The target is a cyanobacterial protein containing a VapC45 PIN-like domain. Its binding site spreads across strands near the C-terminus and the neighbouring loops and helices.

Target sequence: MSQEETTVFFLDENLLGKQIAESLKASGVRVEMLSDHFPKQTPDVEWLAEVGRRGWLVLSRDTSVGINIPEAIQVAQGNVKMFALVMGNAPRAELMRDIVNAIPKMERFAQSHPAPFIAKVYPLGKVKKWQDRNKLMKTLRQFAP

The starting design is a three-helix minibinder of 63 residues: MTKEEYEILKKIFNFMFKNDEELYKGMSPEEEQIFQDTADALFLLLYKYLKETGNDDFEKLFQ

Predicted starting complex, target first:
Amino acid sequence: MSQEETTVFFLDENLLGKQIAESLKASGVRVEMLSDHFPKQTPDVEWLAEVGRRGWLVLSRDTSVGINIPEAIQVAQGNVKMFALVMGNAPRAELMRDIVNAIPKMERFAQSHPAPFIAKVYPLGKVKKWQDRNKLMKTLRQFAP
Amino acid sequence: MTKEEYEILKKIFNFMFKNDEELYKGMSPEEEQIFQDTADALFLLLYKYLKETGNDDFEKLFQ
């Protein structure tokens, strides 16, 4: 009997908080943390590429408005599936509730959209496409030598 | 923010949220970034208003 593929979420616990990562694990979500896999000074481009190769979904806390062109290039180069949480400053309990509600929607989105992509996650687990494969690959072609 | 301002800004946010792909067709990457930054800022203002007025039914933001 073949085993169902289990979705793995990867996060930087310095952005989302170690307590959020631990609570997600306790609720049954497969979570991997940046500090467990990469030295502290690993460039973003390097760990994004490795995470993309592993097929892990990156969960990011959007503490600024939007994602800039250099970051889009790195996501594209790493062939990464990224979900950016718009509500990164919410109290821990509220943020945890919203992430848990978003899990099945993020999994479904990831199954129906090819890497690379960046999607935004709003309260109540609303997942919104922002940068799809075609757009990210166009950005990579236009701005990479 | 007043209730009247909230209702107006909510309409603007929902227009932007629902129609973003069509609206992007005439935009440069820089204009898209400004559009997204604005939409997210509006969302956060509306979200703050609901929290400050004691309303935790955030589905209202997407009406």

Nothing here was made or measured, so every structure and binding effect is a prediction. Each mutant is compared with the reference, the best design up to that point, and replaces it only by improving on it.

The binder's first helix sets Phe17, Asp20 and Glu21 against the target's Tyr122, Lys128 and Lys129. Its second runs from the target's Lys135 past Lys120 and Pro123 to Glu94, while its third reaches Leu124 and Lys126.

With Y24I, computed binding goes up, and this mutant becomes the reference. The first-helix tyrosine only grazed the target's Trp130 and Lys135, and isoleucine grazes just Lys135. Elsewhere, binder Tyr47 trades a hydrogen bond to target Glu94 for contact with Leu124, which binder Glu59 leaves. These shifts offer no clear explanation.

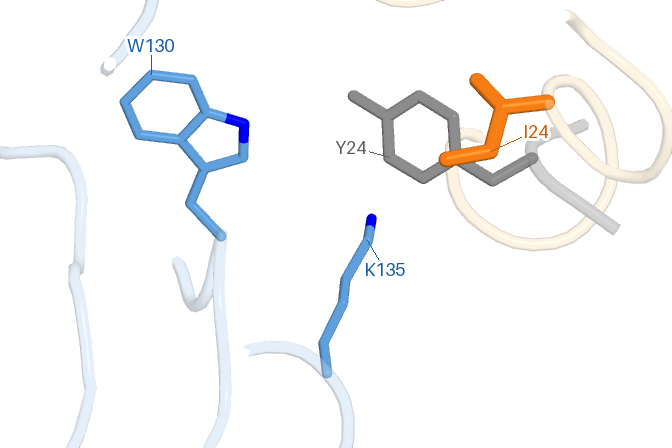
Y24I beside Trp130 and Lys135, with the old side chain in gray, the new one in orange and target residues in blue. The close-ups each come from a single predicted structure, whose polar contacts are dashed; the text goes by what most predictions agree on, which may be fewer bonds.

Q33K with D40E is predicted to bind far more weakly, and the model cannot place the binder reliably. Binder Gln33 had no lasting contact, but Asp40 formed a salt bridge with target Lys120 and a hydrogen bond with Tyr122. Glutamate's extra carbon may spoil that geometry, though the new lysine could also be responsible.

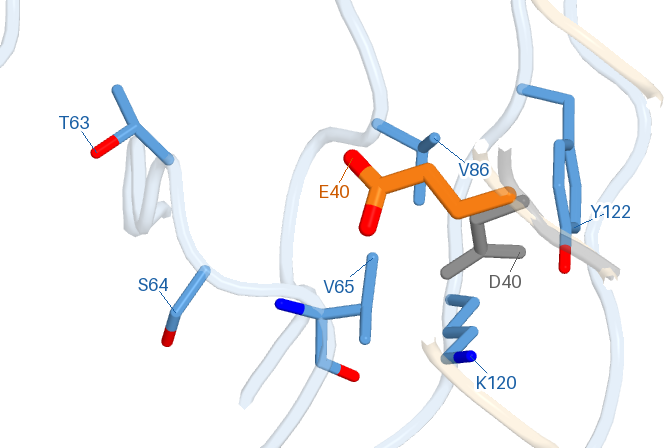
D40E laid onto the reference pose, near target Val86, Lys120 and Tyr122.

The modelled interface deteriorates with Y47F and F58H, again leaving the pose uncertain. Binder Tyr47 lay against target Pro123 and Leu124, and Phe58 against Leu124. Losing the hydroxyl, or putting a more polar ring beside that leucine, could account for it.

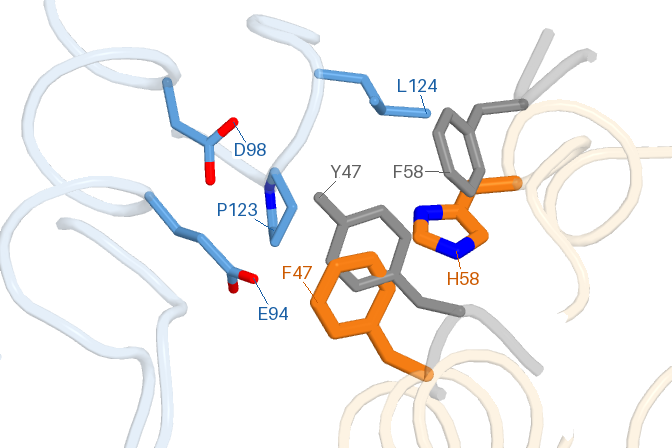
Y47F and F58H with target Glu94, Asp98, Pro123 and Leu124.

F17W leaves computed binding about level and is not kept. Tryptophan preserves the phenylalanine's contact with target Tyr122 and Lys128, including a backbone hydrogen bond to Lys128, but drops Lys126. The larger ring seems to be tolerated.

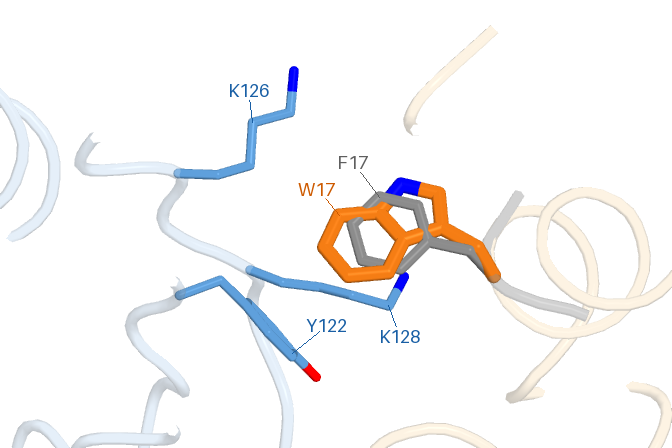
F17W among target Tyr122, Lys126 and Lys128.

The E32Q mutant is inferior by the score. Binder Glu32, in the second helix, brushed target Lys135, whereas glutamine brushes Ile67. Removing a negative charge near a lysine may cost some attraction, but such faint contacts are thin evidence.

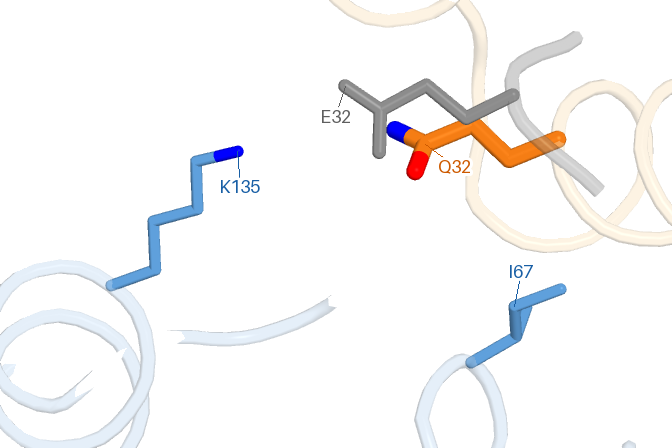
E32Q with target Ile67 and Lys135.

Together, N14E and D37S make little predicted difference, so the reference stands. Binder position 14 stays clear of the target, while Ser37 finds a hydrogen bond to the backbone of target Val65. Nearby binder residues pick up the target's Asn68 and Ile69, but binder Gln36 loses its hydrogen bond to Lys120 and Tyr47 leaves Leu124. The gains and losses may cancel.

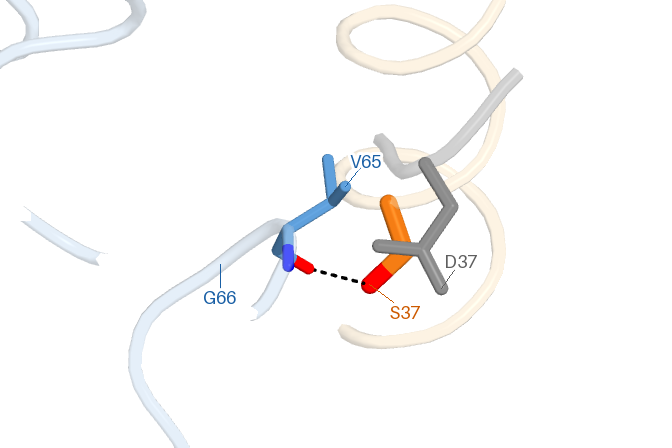
D37S beside target Val65 and Gly66.

When F17W is paired with D20S, computed binding goes down, and no dependable pose emerges. Since F17W alone was neutral, suspicion falls on D20S, which removes the binder carboxylate that paired with target Lys128.

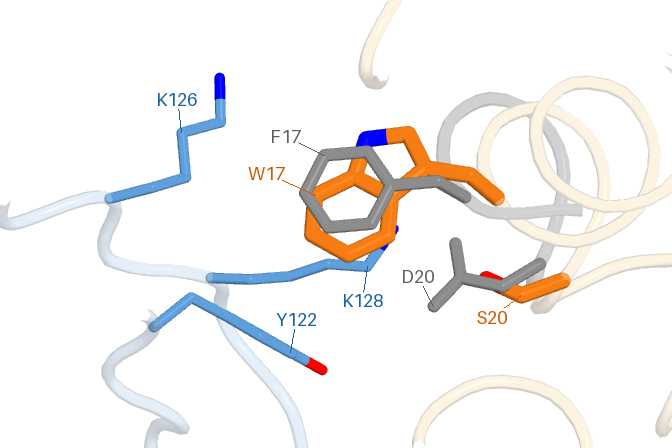
F17W and D20S near target Tyr122, Lys126 and Lys128.

Combining F17W with A39I improves the modelled interface, and both substitutions are carried forward. Binder Trp17 now covers target Tyr122, Lys126 and Lys128, just as phenylalanine did. Ile39 lightly touches Tyr122, which alanine did not reach. Given the neutral result for F17W alone, the isoleucine probably makes the difference, perhaps by filling space beside that tyrosine.

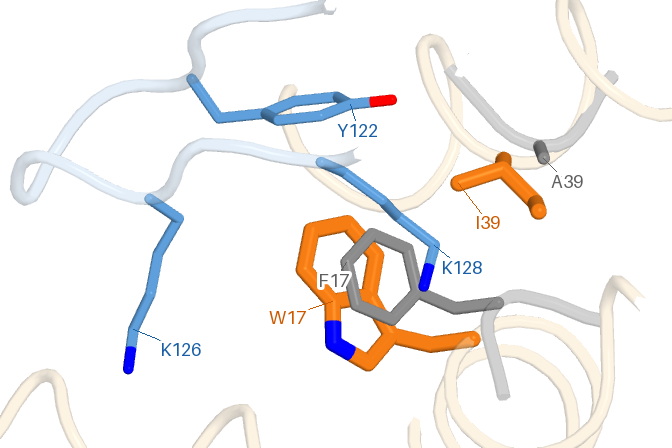
F17W and A39I around target Tyr122, Lys126 and Lys128.

E32Q with L50S is predicted to bind far more tightly and becomes the reference. Binder position 32 gives up the salt bridge it had by now formed with target Lys135, and neither leucine nor serine at 50 engages the target. Binder Glu59 regains Leu124, which hardly explains so large a change. Because E32Q alone hurt earlier, L50S or the altered background may be responsible.

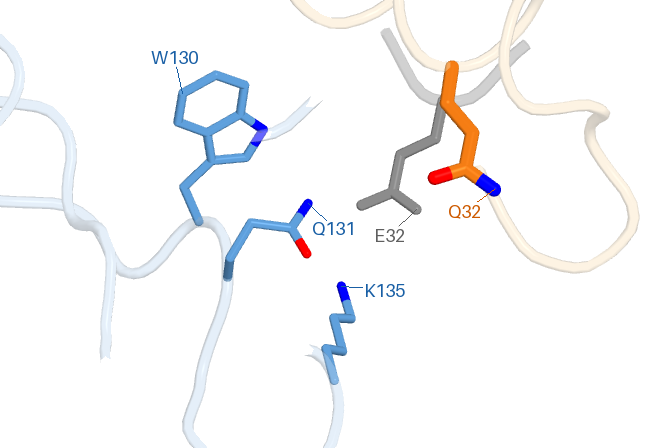
E32Q near target Trp130, Gln131 and Lys135.

Computed binding falls with Y47M and F62D. Binder Met47 retains the tyrosine's contacts with target Pro123 and Leu124, but Asp62 loses the phenylalanine's hold on Leu124 and Lys126. Although binder Glu59 adds a backbone hydrogen bond to Lys126, losing aromatic cover is a plausible cost. The two substitutions cannot be separated here.

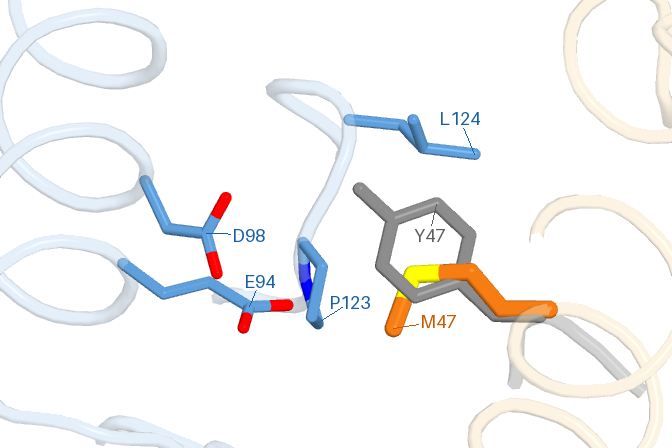
Y47M with target Glu94, Asp98, Pro123 and Leu124.

Y47K makes the modelled interface deteriorate sharply. The lysine leaves target Pro123 and Leu124 for a salt bridge with Glu94, and the pose shifts. Binder Lys51 loses its own bridge to Glu94, and Leu44 comes away from target Val86 and Met87. The new ion pair apparently just replaces an old one, at the expense of nonpolar packing.

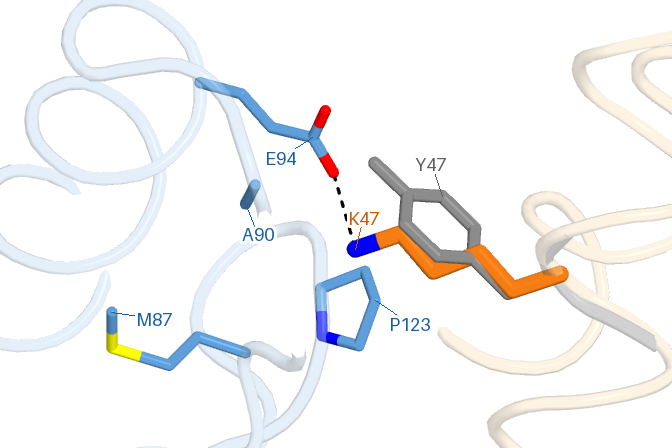
Y47K near target Met87, Glu94 and Pro123, with the earlier binder laid onto the new pose.

The L44V mutant is predicted to bind more weakly. Leucine reached from the binder's second helix to target Val86, Met87 and Pro123, while valine meets only Gly88. It is probably too short to span this hydrophobic patch.

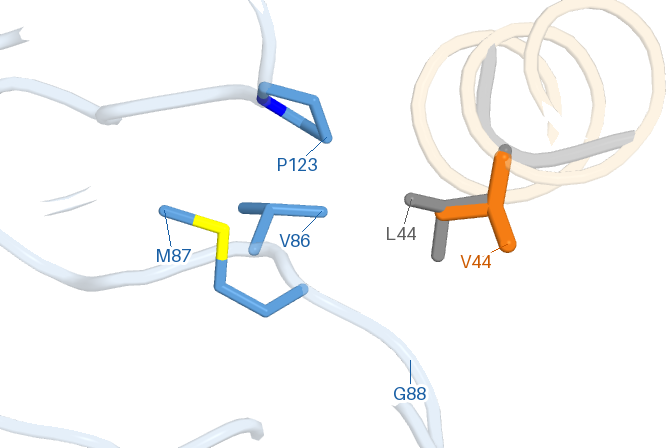
L44V facing target Val86, Met87, Gly88 and Pro123.

W17Y with L44F is far inferior by the score. Binder Tyr17 keeps the tryptophan's contacts, and Phe44 keeps the leucine's while adding target Gly88. However, binder Phe43 loses target Lys126 and Phe58 loses Leu124. A bulkier residue at 44 may push its neighbours out of place, although W17Y could contribute.

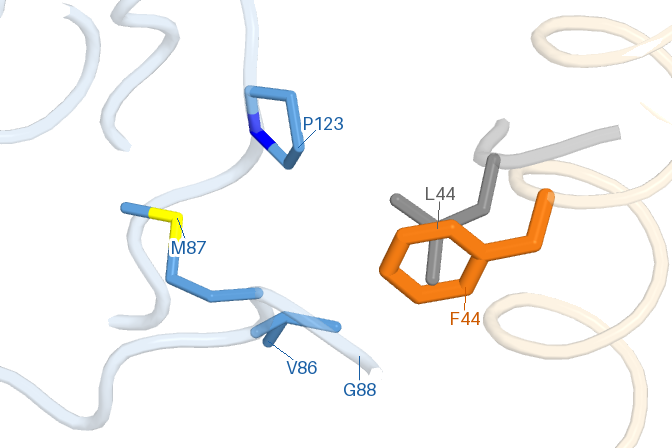
L44F facing target Val86, Met87, Gly88 and Pro123.

With D20Y and E59H, computed binding drops steeply and the binder's placement becomes uncertain. Binder Asp20 had paired with target Lys128, and Glu59 had rested on Leu124. Both acids are gone, so neither can be singled out, but the result echoes the mutant containing D20S.

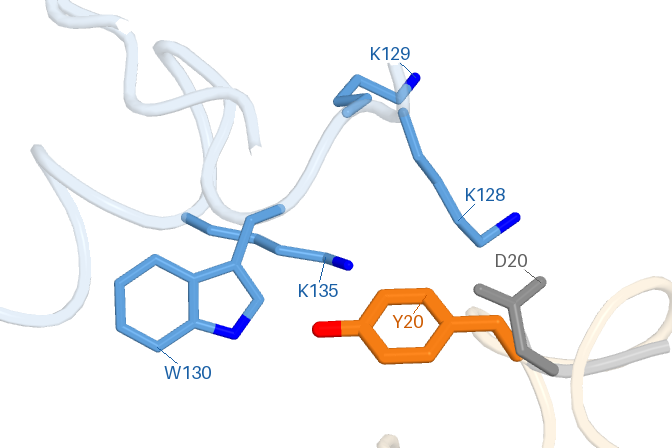
D20Y near target Lys128, Lys129, Trp130 and Lys135.

The mutant carrying K10I and D37S is superior by the score and takes over as the reference. Neither binder position holds a lasting target contact before or after, though binder Phe43 gains target Leu124. An indirect effect on the binder's helices is possible, but the contacts leave the cause open.

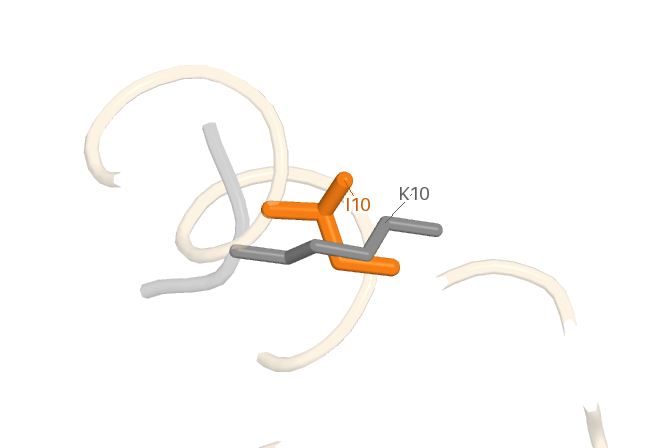
K10I, with no target residue close enough to be drawn.

Q36R with L44I sends computed binding down. Binder Arg36 still lies against target Trp130 but loses the glutamine's hydrogen bond to Lys120, whose positive charge may repel it. Ile44 keeps target Val86 and Pro123 and adds Met87. Meanwhile, binder Glu21 loses its salt bridge to Lys129 and Phe43 slips off Leu124. Either substitution could be at fault.

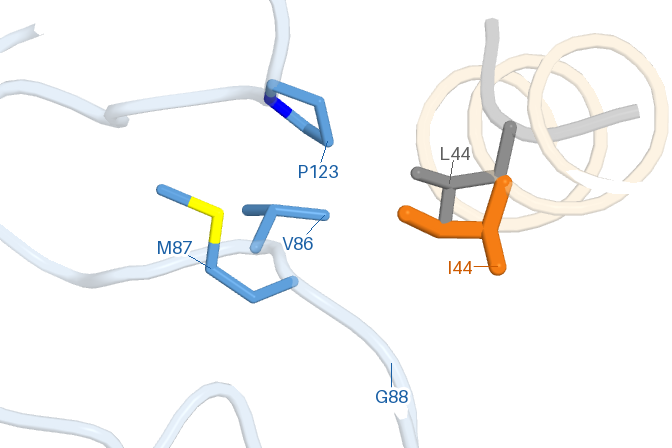
L44I beside target Val86, Met87, Gly88 and Pro123.

D40K with Y47M is predicted to bind much more weakly, with no trustworthy pose. Binder Lys40 replaces the acidic partner of target Lys120 with a like charge, and Met47 removes the ring that rested on Pro123 and Leu124. Repulsion is a likely contributor, though neither substitution is isolated.

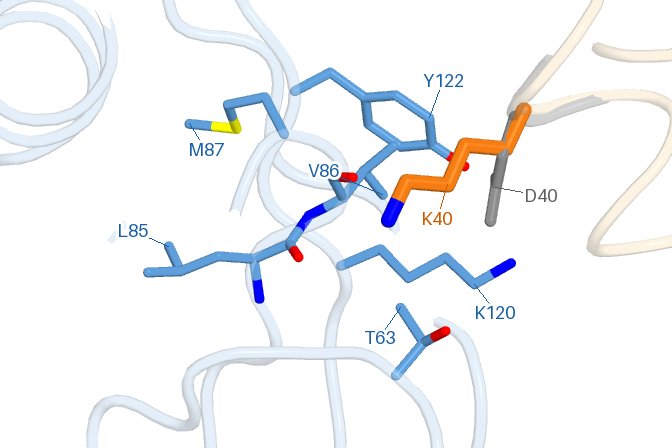
D40K laid onto the reference pose, near target Val86, Lys120 and Tyr122.

The best design carries K10I, F17W, Y24I, E32Q, D37S, A39I and L50S. It is predicted to bind far more tightly than the start, and its interface is modelled with confidence.

Final sequence: MTKEEYEILIKIFNFMWKNDEELIKGMSPEEQQIFQSTIDALFLLLYKYSKETGNDDFEKLFQ

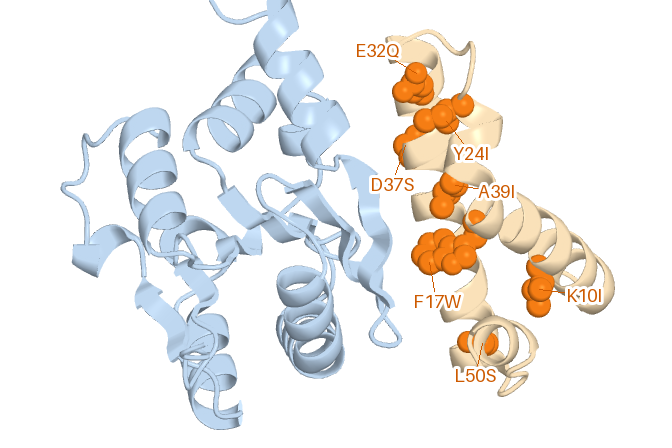
The final complex, with the target in pale blue, the binder in pale orange and side chains that differ from the start as orange spheres.

The predictions favor a binder that covers the target's stretch from Tyr122 to Lys128 with large nonpolar side chains. That means tryptophan or phenylalanine at binder position 17, with Phe43, Tyr47, Phe58 and Phe62 gathered around target Leu124. Leucine looks the best fit at binder position 44, against target Val86 and Pro123.

Around this patch, the models favor matched polar partners: binder Asp40 and Gln36 for target Lys120, Asp20 for Lys128, Glu21 for Lys129, and Lys51 for Glu94. They disfavor lysine at binder position 47 and valine at 44. Mutants that replace Asp20 or Asp40, or put a positive charge near target Lys120, also fare poorly, though that evidence comes from paired substitutions. The predicted gains come from mutants that keep these anchors and mostly alter positions with little direct target contact.